Scientist: This site mixes greasy side chains with acidic and basic ones, so a binder has to cover nonpolar surface while accommodating charges of both signs. The target is the putative Se/S carrier protein-like domain-containing protein from Bacillota, possibly just one domain of it, and the binder is a helical miniprotein of 92 residues.

Target sequence: MDYYLFAARSVTHAQRMERLLSDAGISAKIRRAGATITERGCGYTLEIPRRHAARAMQACRAGGVLPVKVLFVSDDGMQEVEL

Starting binder: MSERERRKLRRFNDLADKIKADVKVRRELKEEIRRTGSEARRRQLRAEYRIFRQNYEVKKRELRAHARRNFGEALLAAVERVFAAVDRELDQ

Folding the sequences together gives this model.
Amino acid sequence: MDYYLFAARSVTHAQRMERLLSDAGISAKIRRAGATITERGCGYTLEIPRRHAARAMQACRAGGVLPVKVLFVSDDGMQEVEL
Amino acid sequence: MSERERRKLRRFNDLADKIKADVKVRRELKEEIRRTGSEARRRQLRAEYRIFRQNYEVKKRELRAHARRNFGEALLAAVERVFAAVDRELDQ
């Protein structure tokens, strides 16, 4: 199953993105970051369905609350991408 | 089912899913708090836990209001039973 993770700097940053996306009609689920995402990293990500990823990034840009990085997750693994 | 009814149900399910996600994070934090040997890390994890508990309380109020407005007493009662179970598990 394919999806995106929008990584956050902190729990507060993740909450701001979640609320911003919710206000834009995009349902994102908060998750703690796995070990493979960072050693010390943000600790939090938002899981976003593939079909909403472009809209979600547009909303983040418009709202000024940007992920620190975006990961695409698929059967082939996880890779950093730009949206 | 009408489009309006579908939208009300979709909103309910979206908010319920977000609540479930917050609860899952709280469970993970609780276990990590128990497991860590570092007091500094435990302190940080507890601060994060409090934030997710507060988020959960806010989303609870929103789901209650949505259920009361758009559905009825039977669904609200079921929702309250789930919240009570979560609170028994995760509150001290």

How do they meet?

Colleague: All the structures and binding changes here come from computation, not measurement. From the binder's first helix, Val25, Leu29 and Glu32 gather around target Arg32. From its second, Glu48, Ile51 and Phe52 cover a patch formed by target Val11, Ile30 and Tyr44, while Asn55 meets target Gln15 and Lys59 pairs with target Glu18. Each step is compared with the working design, meaning the best so far.

Scientist: Does A21P disrupt the binder's association with the target?

Colleague: Yes, association is predicted to suffer. Binder Ala21, in the first helix, only grazes target Lys29 and Ile30. Proline rests against both, but binder Asn55 loses its hydrogen bond to target Gln15. Proline lacks a backbone amide hydrogen and may distort the helix. The swap is dropped.

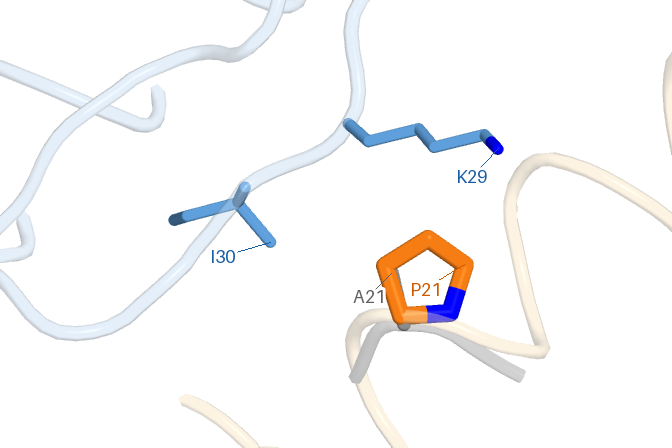
The A21P swap, with the old side chain in gray, the new one in orange, and target Lys29 and Ile30 in blue. Throughout, dashed lines are the polar contacts of just the one model drawn; some don't hold up in repeat predictions, and the text doesn't count them.

Scientist: Summarise what K59E does to binding.

Colleague: Predicted binding is reduced. Binder position 59 gives up its salt bridge to target Glu18, and binder Asn55 stops packing against target Gln15, although the first helix gains some packing. A plausible cause is repulsion between the new glutamate and target Glu18. The lysine stays.

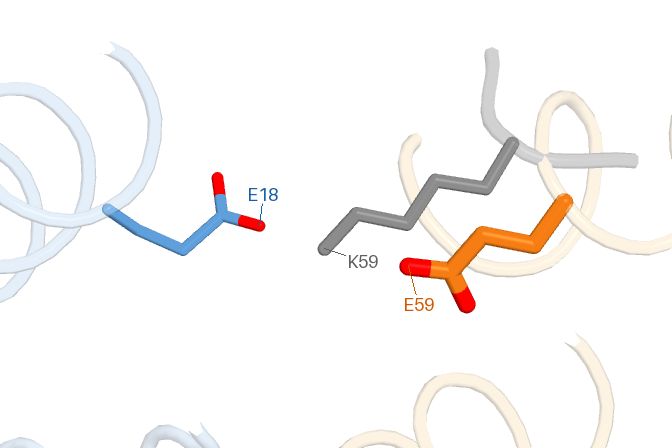
The K59E swap, shown with target Glu18.

Scientist: In the model, does A21G+R61E tighten or loosen the complex?

Colleague: It loosens the modelled complex. Binder Gly21 keeps only a faint touch on target Ile30, and position 61, in the second helix, has no stable contact before or after. Glycine's flexibility could weaken the first helix, but the two effects can't be separated. Neither swap is kept.

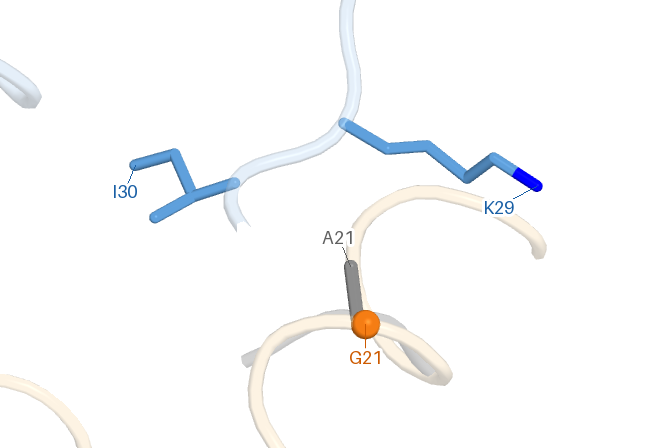
The A21G swap, shown with target Lys29 and Ile30.

Scientist: What happens to binding if we go with I51N?

Colleague: Very little; the prediction is roughly unchanged. Asparagine lies against target Val11 as isoleucine does, which suggests that this contact doesn't require a strongly hydrophobic side chain. The working design keeps Ile51.

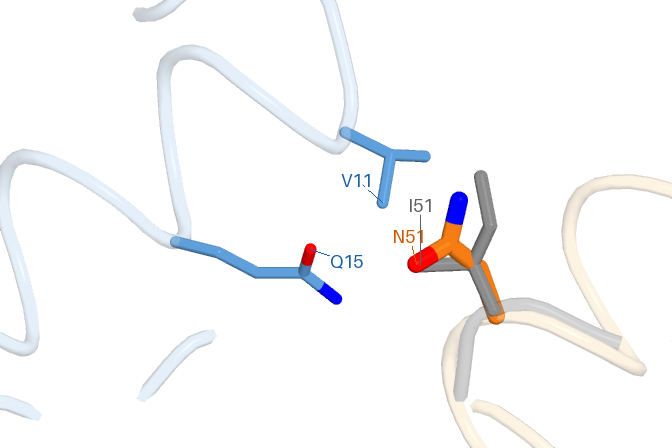
The I51N swap, shown with target Val11 and Gln15.

Scientist: Does A21S+Y49F disrupt association?

Colleague: Yes, the predicted association is weaker. Binder Ser21 gains a hydrogen bond to target Arg31, but binder Lys24 now sits near that same positive charge, which may offset the gain. Position 49, in the second helix, makes no lasting contact as either aromatic residue. Both swaps are discarded.

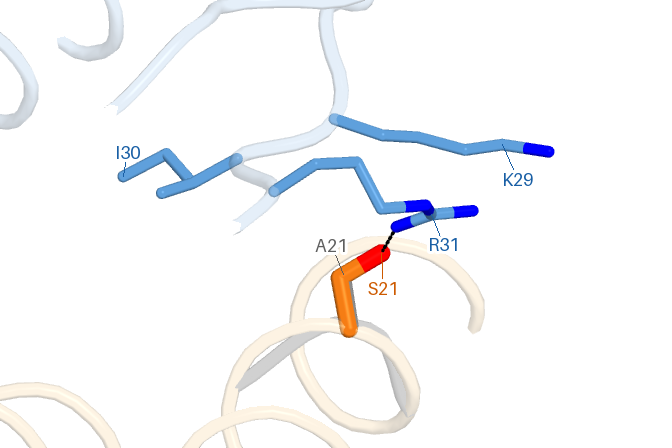
The A21S swap, shown with target Lys29, Ile30 and Arg31.

Scientist: Sum up the consequence of A21G+A78R.

Colleague: Greatly reduced binding is predicted, so the pair is dropped. Binder Gly21 again just brushes target Ile30, and binder Lys24 comes close to target Arg31. Position 78, in the third helix, has no steady contact either way. Flexibility and repulsion may contribute, but the contacts don't explain so large a loss.

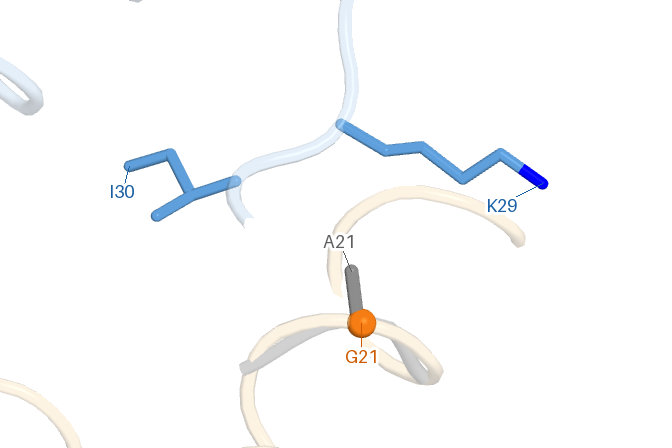
The A21G swap, drawn with target Lys29 and Ile30.

Scientist: Does R41K tighten or loosen the modelled complex?

Colleague: Neither; it is predicted to hold about as well. Binder Arg41, in the second helix, lies near the like charge of target Arg32. Lysine instead skims target Cys42, and binder Asp14 settles against target Ser27. That pairing of arginines seems to cost little, and Arg41 remains.

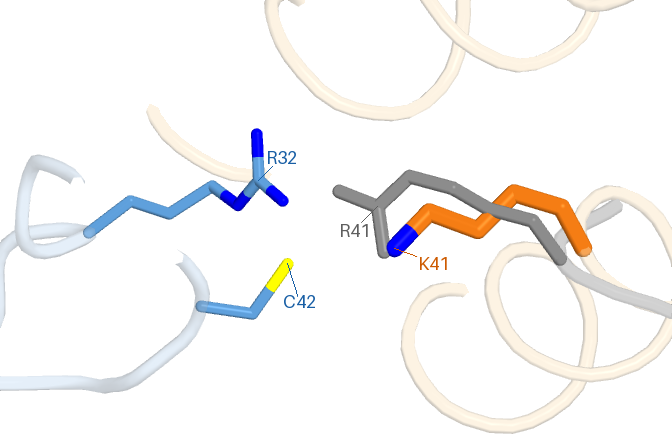
The R41K swap, shown with target Arg32 and Cys42.

Scientist: What happens if we go with A21S+E62L?

Colleague: Binding is expected to weaken. Binder Ser21 again donates or accepts a hydrogen bond at target Arg31, while position 62, in the second helix, has no stable contact in either form. The contacts offer no clear cause, but they show that an added hydrogen bond doesn't guarantee a better design. Neither swap carries forward.

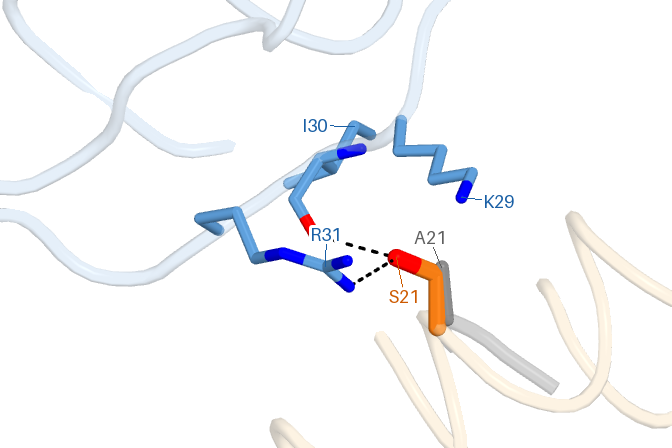
The A21S swap, drawn with target Lys29, Ile30 and Arg31.

Scientist: Does D14N+A21F disrupt association?

Colleague: Yes, severely, according to the prediction. Beforehand, binder Asp14 lightly touches target Ser27, as binder Ala21 does target Lys29 and Ile30. The variant can't be placed reliably on the target, so its contacts are unknown. The phenyl ring may be too bulky here, though the other swap could contribute. Both are rejected.

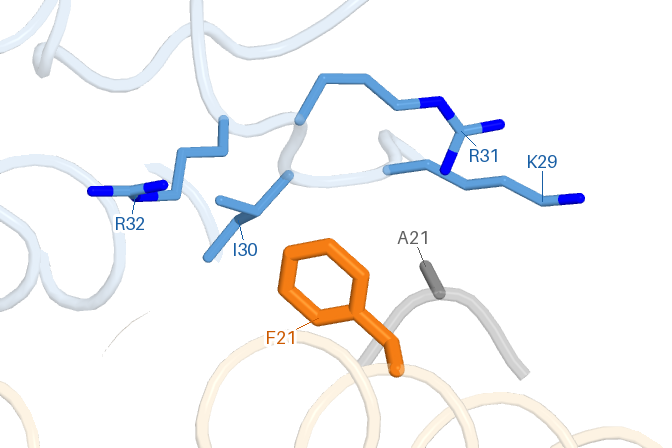
The A21F swap, shown with target Lys29, Ile30, Arg31 and Arg32.

Scientist: Summarise the effect of I51V.

Colleague: Computed binding is essentially unaltered. Valine is a carbon shorter but still reaches target Val11, and binder Asp14 gains packing against target Ser27. The extra carbon appears dispensable, but with no gain the starting sequence remains the working design.

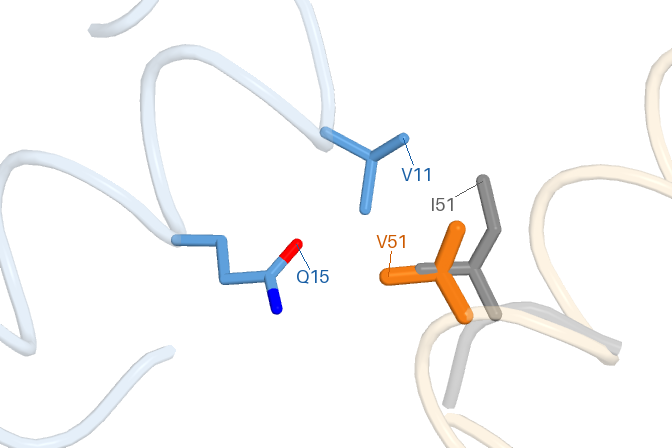
The I51V swap, shown with target Val11 and Gln15.

Scientist: In the model, does D22A+F52M tighten or loosen the complex?

Colleague: It tightens the modelled complex. Binder Asp22, in the first helix, sits close to target Glu18, acid beside acid; alanine removes that charge and makes no steady contact. Binder Met52 keeps phenylalanine's packing with target Val11 and Ile30 but loses Tyr44. Binder Ala21 now rests on target Lys29 and binder Val25 on target Arg31, while binder Asn55 loses its hold on target Gln15.

Relief of repulsion is a reasonable explanation, as is a better fit from flexible methionine, but neither swap is tested alone. Both enter the working design.

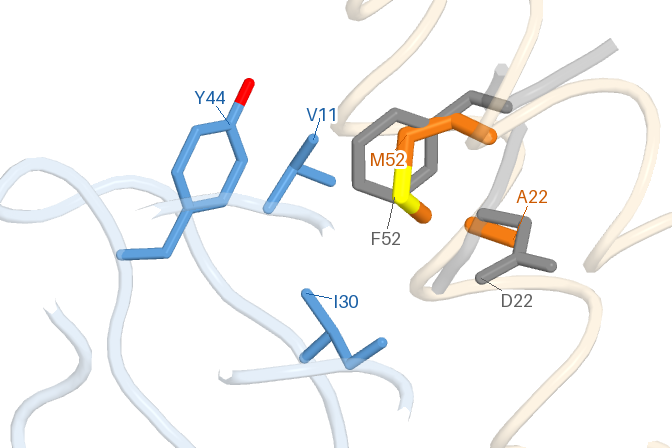
The F52M and D22A swaps, shown with target Val11, Ile30 and Tyr44.

Scientist: What happens to binding with N55Y?

Colleague: It is predicted to improve. In the working design, binder Asn55 hardly reaches target Gln15, Glu18 and Ile30. Tyrosine packs against them all and hydrogen-bonds to Glu18, which also gains packing from binder Lys18. The ring probably fills space over nonpolar atoms while the hydroxyl offers a polar partner, a good match for a mixed surface. Tyr55 is carried forward.

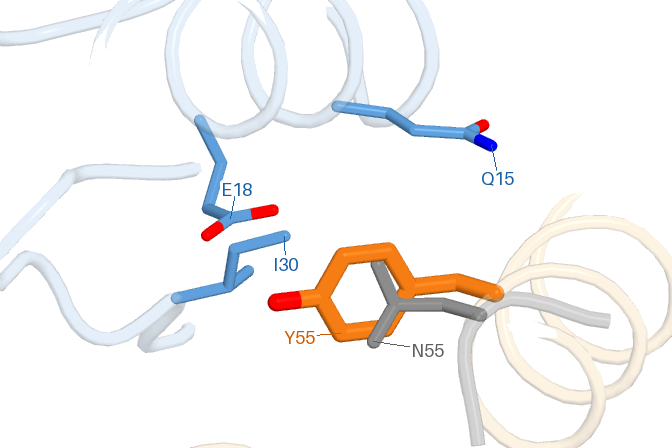
The N55Y swap, shown with target Gln15, Glu18 and Ile30.

Scientist: Does Y55R disrupt association?

Colleague: Yes, a large loss is predicted. The model finds no trustworthy arrangement for the complex, so there are no new contacts to compare with tyrosine's. Arginine could in principle pair with target Glu18, but a flexible, charged chain seems a poor substitute for a ring lying against target Ile30. The binder keeps Tyr55.

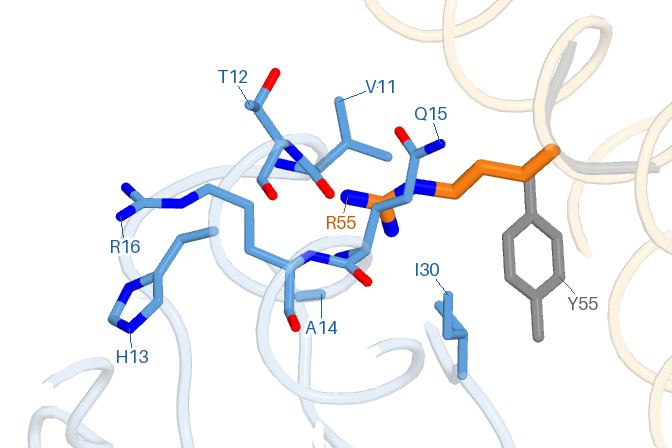
The Y55R variant laid onto the earlier design's pose, with target residues including Val11, Gln15, Arg16 and Ile30.

Scientist: Give me the binding consequence of R26M+K59R.

Colleague: Predicted binding is about the same, and neither swap is adopted. Position 26, in the first helix, has no stable contact before or after. Binder Arg59 loses lysine's salt bridge to target Glu18, while binder Lys18 gains a hydrogen bond to target Ser22. The bridge therefore looks dispensable here, which fits the idea that K59E suffers from its negative charge.

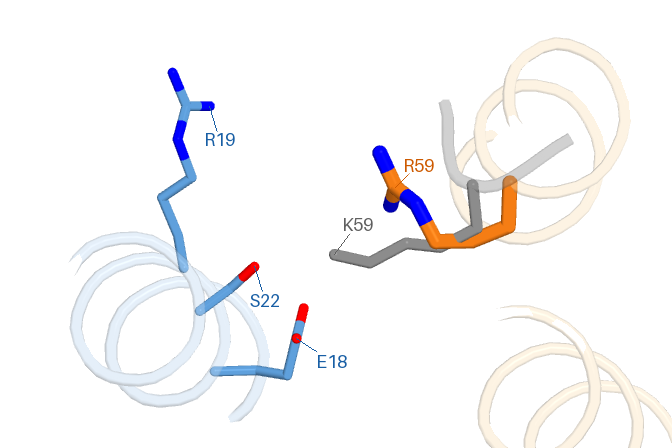
The K59R swap, shown with target Glu18, Arg19 and Ser22.

Scientist: Does A21E+Y55F tighten or loosen the complex?

Colleague: It loosens the computed complex. Binder Glu21 still leans on target Lys29 and adds a salt bridge to target Arg31. Binder Phe55 retains packing with target Glu18 and Ile30 but loses the hydrogen bond and its contact with target Gln15. Binder Lys18 also stops packing against target Glu18. The missing hydroxyl may matter, but so may replacing alanine, and both swaps are dropped.

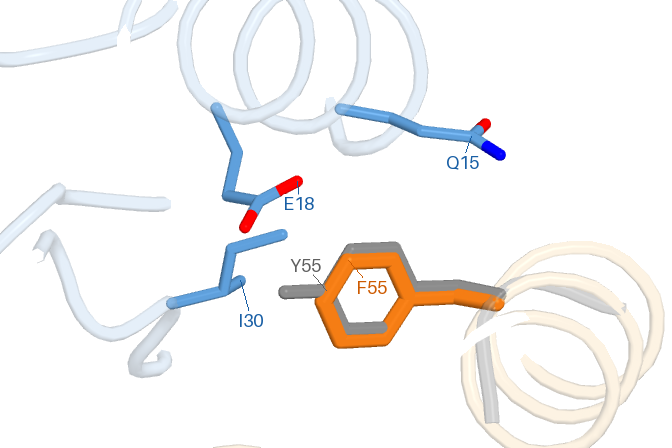
The Y55F swap, shown with target Gln15, Glu18 and Ile30.

Scientist: What happens if we put I51V into this working design?

Colleague: Nothing much, by the prediction. Valine again preserves the contact with target Val11, and binder Lys18 picks up a hydrogen bond to target Ser22. The position looks tolerant in this background too, and Ile51 stays.

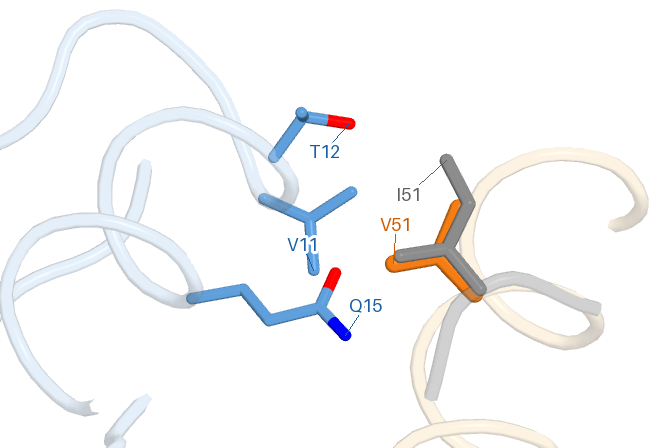
The I51V swap, shown with target Val11, Thr12 and Gln15.

Scientist: Which design comes out best overall?

Colleague: The one carrying D22A+F52M+N55Y. It is predicted to bind far better than the start, and its interface is modelled with confidence.

Final binder: MSERERRKLRRFNDLADKIKAAVKVRRELKEEIRRTGSEARRRQLRAEYRIMRQYYEVKKRELRAHARRNFGEALLAAVERVFAAVDRELDQ

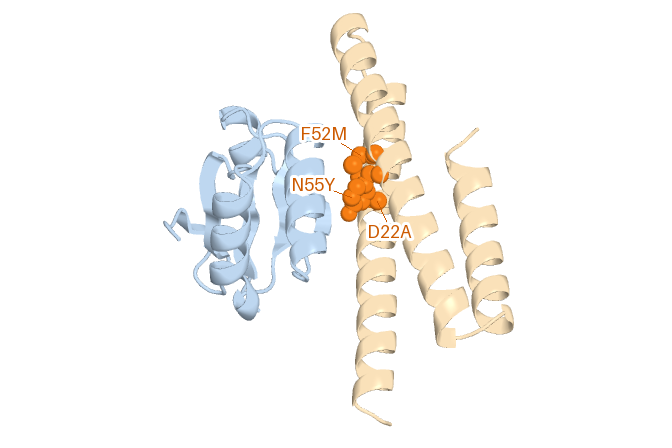
The whole final complex, with the target in pale blue, the binder in pale orange, and side chains that differ from the start as orange spheres.

Scientist: So what does this target want from a binder?

Colleague: The predictions favor two helices sharing the interface. On the binder's first helix, Val25 and Leu29 supply nonpolar packing against target Arg32 while Glu32 pairs with its charge, though none of these is varied. Binder Asp14 hydrogen-bonds to target Ser27. On the second helix, Glu48, Ile51 and Met52 cover target Val11, Ile30 and Tyr44, with valine or asparagine also tolerated at 51. Binder Glu62 pairs with target Arg19.

Around target Glu18, the favored binder has tyrosine at 55 for both packing and hydrogen bonding, positive side chains at 18 and 59, and neutral alanine at 22. The predictions argue against acids near that glutamate and against arginine at binder position 55. They also favor keeping small, helix-friendly Ala21 against target Lys29: every variant that replaces it fares worse, even with a new polar contact, although only proline is tested alone.